# Side-chain variants of a nanobody against the toxin RelE1

The target was the toxin RelE1 from *Caulobacter vibrioides*.

Target sequence: MTFTVLVSVRAKRDFNRLIVWLVERDPRAAARLGPLLEAALDSLTEAPSRGRSVGPTTREISIPFGQSAYVIRYRLLGSSVHVTRIWHGLEQR

Starting nanobody sequence, numbered sequentially rather than by an antibody scheme: QLQLVESGGGLVQAGGSMRLSCAASRNIRIFIMGWHRQAPGKQRELVAKIFGGSEDYADSVKGRFTISRDNTKNTVYLQMNSLKVEDTAVYYCAASLRILGQAYWGQGTQVTVSS

Computed backbone of the complex, before any changes:
Amino acid sequence: MTFTVLVSVRAKRDFNRLIVWLVERDPRAAARLGPLLEAALDSLTEAPSRGRSVGPTTREISIPFGQSAYVIRYRLLGSSVHVTRIWHGLEQR
Amino acid sequence: QLQLVESGGGLVQAGGSMRLSCAASRNIRIFIMGWHRQAPGKQRELVAKIFGGSEDYADSVKGRFTISRDNTKNTVYLQMNSLKVEDTAVYYCAASLRILGQAYWGQGTQVTVSS
């Protein structure tokens, strides 16, 4: 079954903030982050239930990156995946 | 790190053909791959794009240009036939993230069509 993945305005802003933060520290790593998160988001079209449950309809997937990780939080509603937030693993949620 | 390097440009006579290549530094499956061009004094315009089994072309090049890809070489091609002086431009390879929207650009290759 194929799910529709929708990225909220807030989650796109999260991504942009993360890119800006990383580009100032490690431009080469910043260039790798987008493709990595895109691949993770694309994987949710096929297997959105693989994420850890953090609420009744809410799940998270963790994407290793260097010595830390990025977290994508989403709601799974019917055949739709609604990405709500993206964080670096050291951020307050 | 996604790097895009165009090649294959140069000088060609009107009516001739040319094939542009764009080598990517990593797998291109997740990207919408495309070619854009910018003629002197004009805005950059989309020429062709490809994602999955779907191709799309600007009206000005339909029937003359063909975009294709070789996933084993992480390379996208633009076959340009029946070239016109109006096709003279710098041609840029682009890769766009489908969901997140971020785009990556090559440095461009010059194509000059002489009459």

All structures and changes in binding were predicted computationally, and none was confirmed by measurement.

## 1. R98H and L100Y

With R98H and L100Y in CDR3, the predicted association with the target deteriorated sharply. In the starting design, binder R98 formed a salt bridge with target D42, while L100 lay against target F15, L37, E38 and L41. The variant could not be placed reliably, so its contacts were unknown. Losing the positive charge, crowding the leucine's site, or both may have been responsible. The starting design remained the current lead.

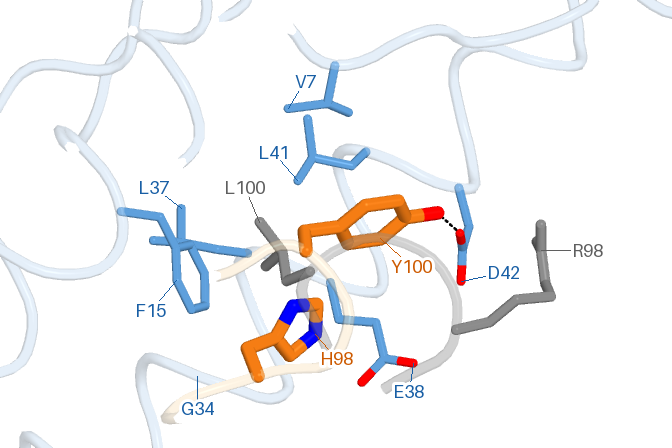
R98H and L100Y near target F15, L37, E38, L41 and D42, with old side chains gray, new ones orange and target residues blue. Here and below, any dashes link polar atoms that lie close in one sampled model; the discussion ignores those that don't recur across predictions.

## 2. I30Y and L100I

I30Y and L100I left the nanobody about equally good in predicted binding, and neither was kept. In CDR1, Y30 retained the isoleucine's contacts with target P35 and E38 and added A39. Binder I100 stopped packing against target E38 but kept its backbone hydrogen bond to that residue, and still met F15, L37 and L41. This hydrophobic patch appeared to accept either aliphatic isomer.

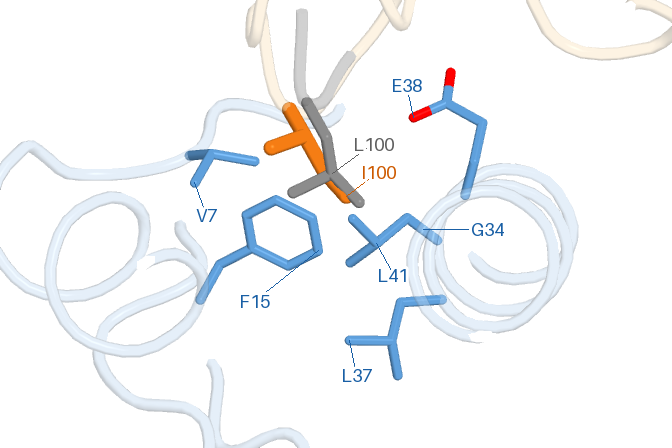
L100I among target V7, F15, G34, L37, E38 and L41.

## 3. I99F

Carrying I99F, the nanobody was predicted to bind more strongly than the current lead. Binder I99 had touched E38 and L41 on a target helix. The phenylalanine preserved these contacts and the backbone hydrogen bond to E38, and also reached target D42 and the strand residues V5 and V7. The larger ring probably covered nonpolar surface between helix and strand that isoleucine could not reach. The swap was carried forward.

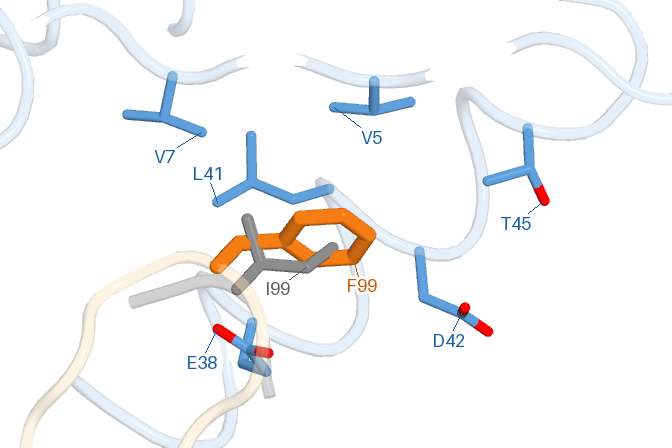
I99F beside target V5, V7, E38, L41, D42 and T45.

## 4. G52R and Q102V

With G52R and Q102V, the modelled association held about level. In CDR2, where glycine had made no lasting contact, R52 formed a salt bridge with target D42. Binder position 102 only grazed target F15 as either residue. Meanwhile, binder I30 and F31 lost contact with target P35, which may have offset the new charge pair. Neither swap was retained.

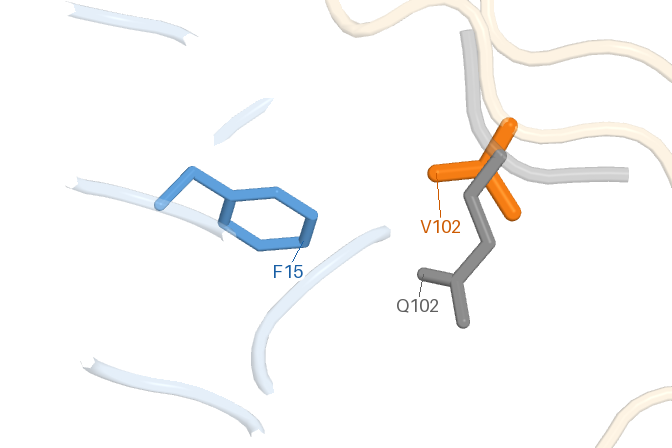
Q102V next to target F15.

## 5. I30F and F99Y

I30F and F99Y gave a binder of much the same predicted strength, so the current lead stood. Binder F30 kept target P35 but lost E38. At binder position 99, tyrosine gained a hydrogen bond to target D42 and gave up the contact with V7. The added hydroxyl thus found a polar partner, but the pair of swaps brought no evident benefit.

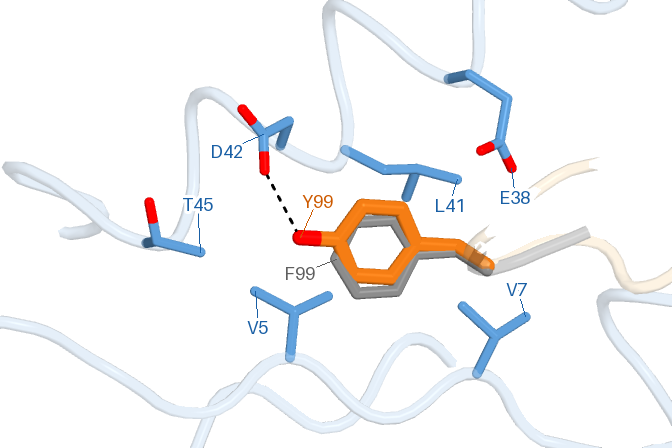
F99Y with target V5, V7, E38, L41, D42 and T45.

## 6. R98N and F99A

Carrying R98N and F99A, the nanobody was expected to bind far more weakly than the current lead. It adopted a different pose, in which both positions left target E38 and D42. Binder N98 instead met target E60, I61 and S62, and A99 also lay against S62. Removing the charge and the ring together probably left too little to hold CDR3 at its original site. The variant was discarded.

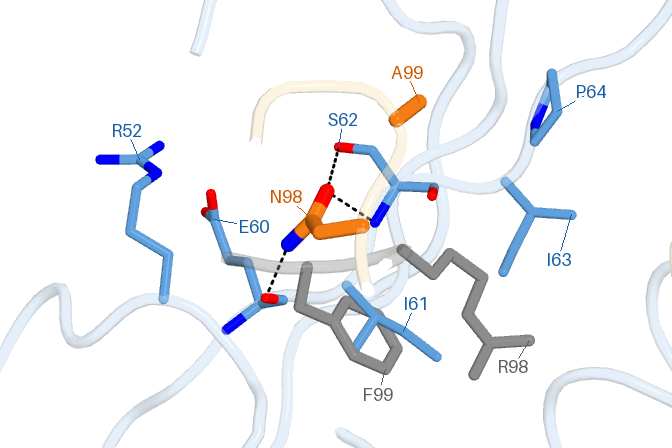
R98N and F99A near target E60, I61 and S62, with the old binder laid onto the new pose.

## 7. L100F

With L100F, the computed association was essentially unchanged, and leucine was retained. The ring kept target F15, L37 and L41 and extended to the strand residue I86, but both the packing and the backbone hydrogen bond with E38 disappeared. The site apparently had room for a phenyl ring, with the longer reach balanced by the lost contacts.

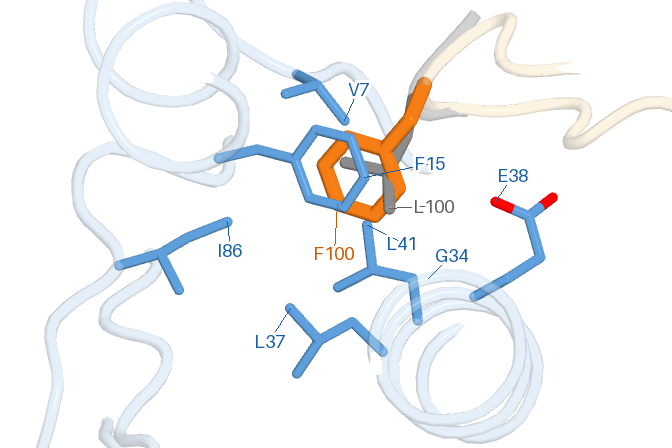
L100F among target F15, L37, E38, L41 and I86.

## 8. L97R

L97R left the nanobody a far weaker binder in the prediction and was rejected. Like the leucine, this CDR3 arginine lay against target G34 and E38, and it formed no salt bridge with the glutamate. Elsewhere, binder Q1, F31 and L100 lost target A31, P35 and L37, respectively. The local contacts did not explain so large a decline, although a long, charged side chain may have been hard to accommodate against the helix.

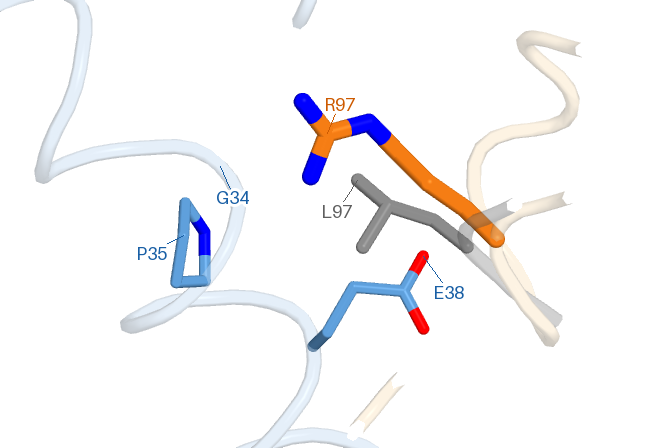
L97R beside target G34, P35 and E38.

## 9. L97G and R98Q

Carrying L97G and R98Q, the design was predicted to bind much less well than the current lead and was dropped. The swaps removed the leucine side chain that met target G34 and E38 and the charge that paired with D42. No dependable pose emerged, and the effects of the two swaps could not be separated.

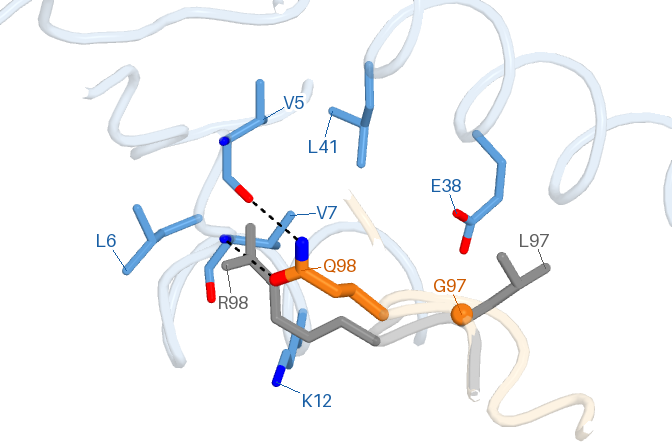
L97G and R98Q near target V5, L6, V7, K12, E38 and L41, with the old binder laid onto the new pose.

## 10. R98Q and F99Y

With R98Q and F99Y, the predicted association weakened, and neither swap was kept. Binder Y99 reproduced the phenylalanine's contacts, whereas Q98 kept the backbone hydrogen bond to target E38 but lost the salt bridge with D42. Because tyrosine had been tolerated in trial 5, the missing charge was the likelier cause.

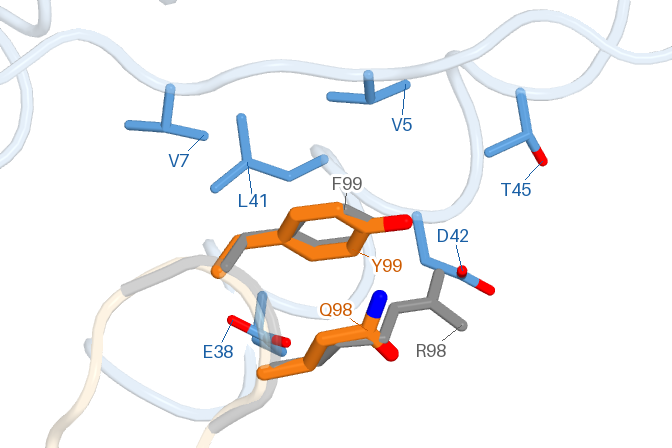
R98Q and F99Y alongside target V5, V7, E38, L41, D42 and T45.

## 11. F31Y and L97G

F31Y and L97G made the nanobody a stronger predicted binder, and both entered the current lead. Binder F31 had rested on target P35, and L97 on G34 and E38. Afterwards, Y31 only brushed P35 and E38, and G97 scarcely reached E38. Binder I30 exchanged target P35 for D42, and Q102 settled against target F15. Glycine may have let the neighbouring residues seat better, but neither swap was tested alone. The contrast with trial 9 suggested that any benefit of G97 depended on its context.

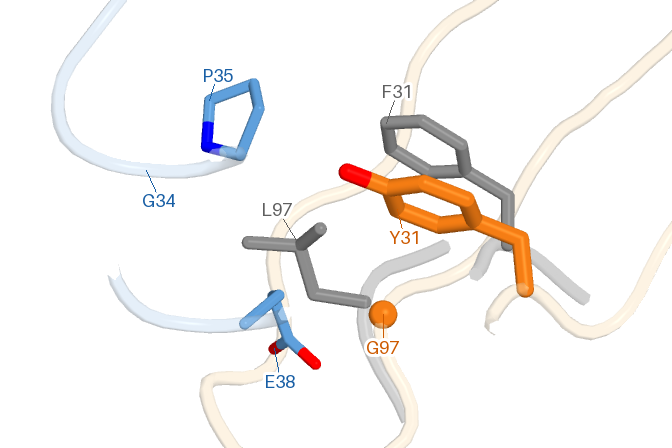
F31Y and L97G beside target G34, P35 and E38.

## 12. I30R and Y31R

Carrying I30R and Y31R, the nanobody was modelled as a weaker binder than the current lead and was set aside. Binder I30 had lain against target E38, A39 and D42, but neither arginine made a lasting contact. The pose shifted, and binder R29 lost its salt bridge with target D42. Extra positive charge near this acidic surface was apparently of little use without the geometry to pair it.

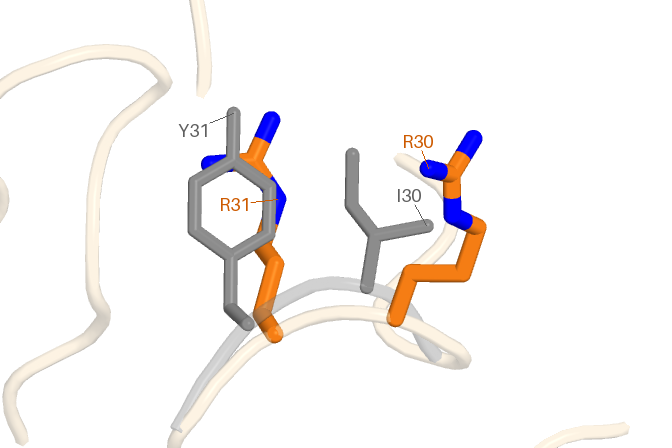
I30R and Y31R, with the old binder laid onto the new pose and no target residue close enough to draw.

## 13. F51L and F99Y

With F51L and F99Y, the computed association probably deteriorated, and the current lead was unchanged. Binder position 51 had no persistent target contact before or after. Binder Y99 added a hydrogen bond to target D42, while R98 lost its salt bridge with that residue. The hydroxyl may have competed with the arginine, although an indirect effect of F51L could not be excluded.

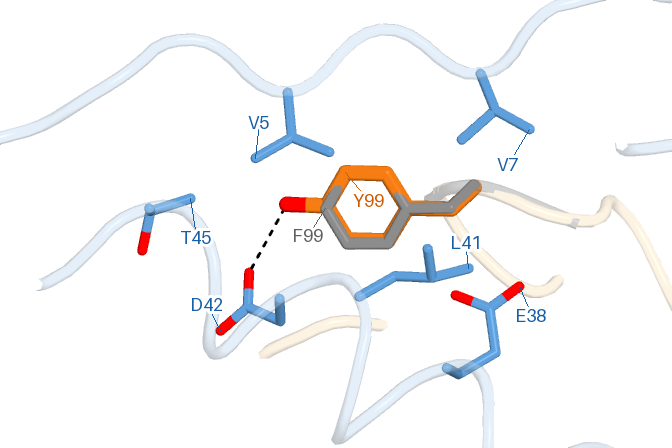
F99Y near target V5, V7, E38, L41, D42 and T45.

## 14. G52R and A103E

G52R and A103E left the nanobody slightly stronger in predicted binding, and both were carried forward. Unlike glycine, binder R52 reached target D42 and formed a salt bridge, while position 103 made no regular contact as either residue. The bridge was a plausible contributor, but it had brought no net gain in trial 4, so G52R could not be given sole credit.

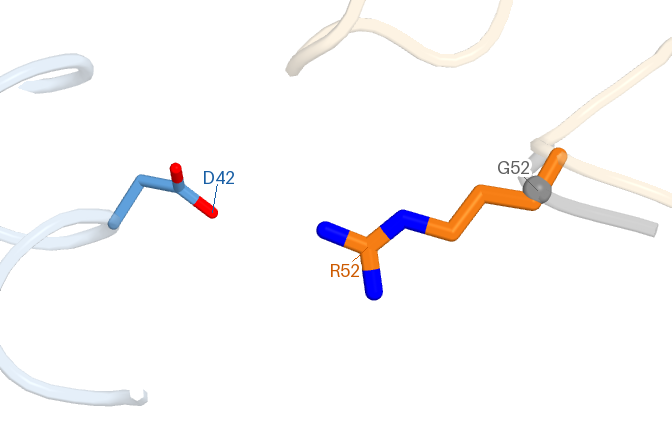
G52R next to target D42.

## 15. F99R and Y104M

Carrying F99R and Y104M, the nanobody was predicted to bind far more weakly than the current lead, and both swaps were rejected. Binder M104 touched target P35, as the tyrosine had. Binder R99 still met target V5, V7 and L41 and formed a salt bridge with D42, but R98 lost its bonds to both E38 and D42. A charged group probably suited this largely nonpolar site poorly and displaced the neighbouring arginine.

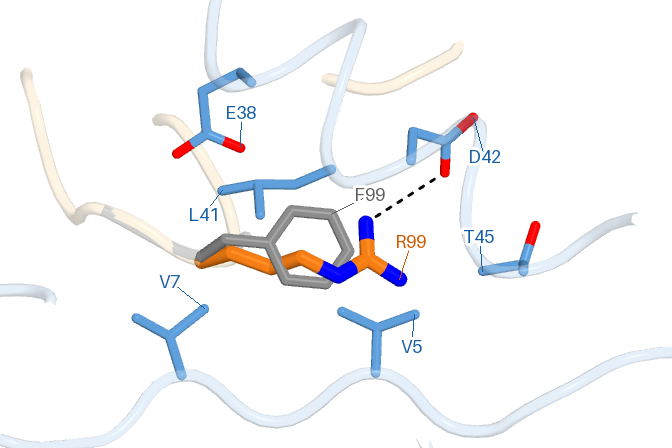
F99R among target V5, V7, E38, L41, D42 and T45.

## 16. R98Q and Q102I

With R98Q and Q102I, the modelled association declined, and neither swap was adopted. Binder Q98 replaced the salt bridge to target D42 with a hydrogen bond, while I102 kept target F15 and added G34. As in trial 10, a neutral amide seemed an inadequate substitute for arginine.

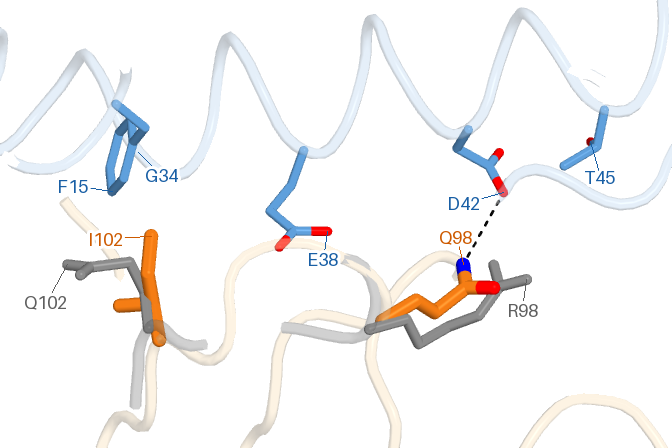
R98Q and Q102I with target F15, G34, E38, D42 and T45.

## The final design and the preferences of RelE1

The best design was that of trial 14, which carried F31Y, G52R, L97G, I99F and A103E and was predicted to bind far better than the start.

Final sequence: QLQLVESGGGLVQAGGSMRLSCAASRNIRIYIMGWHRQAPGKQRELVAKIFRGSEDYADSVKGRFTISRDNTKNTVYLQMNSLKVEDTAVYYCAASGRFLGQEYWGQGTQVTVSS

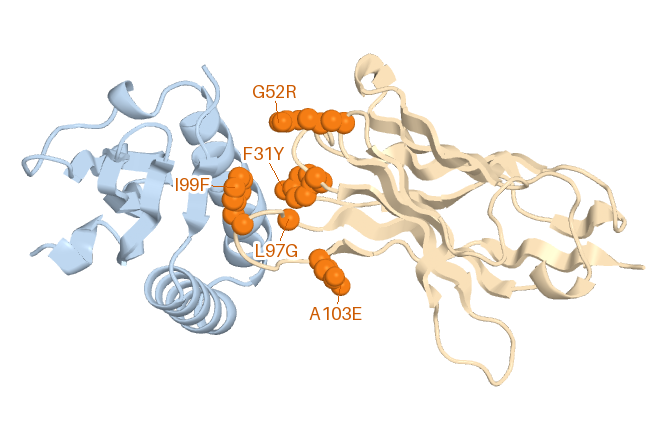
The whole final complex, with the target pale blue, the binder pale orange and side chains that differ from the start as orange spheres.

The predictions favored a binder anchored by CDR3 positions 98 to 100, whose backbone hydrogen-bonded to target E38. Position 98 called for arginine to pair with target D42: every variant lacking it fared worse, although each carried a second swap. Position 99 favored phenylalanine spanning target V5, V7 and L41, the only gain traced to a single swap, and tyrosine offered no apparent advantage. Position 100 accepted leucine, isoleucine or phenylalanine against target F15, L37 and L41.

Around this core, the favored design placed binder R29 and R52 near target D42, kept I30 against the helix, and combined G97 with Y31. The predictions disfavored arginine at binder position 97 and, within paired swaps, alanine or arginine at 99, tyrosine at 100, and arginines at 30 and 31. Positive charge appeared useful where it could reach target D42 without disturbing the hydrophobic contacts beside it.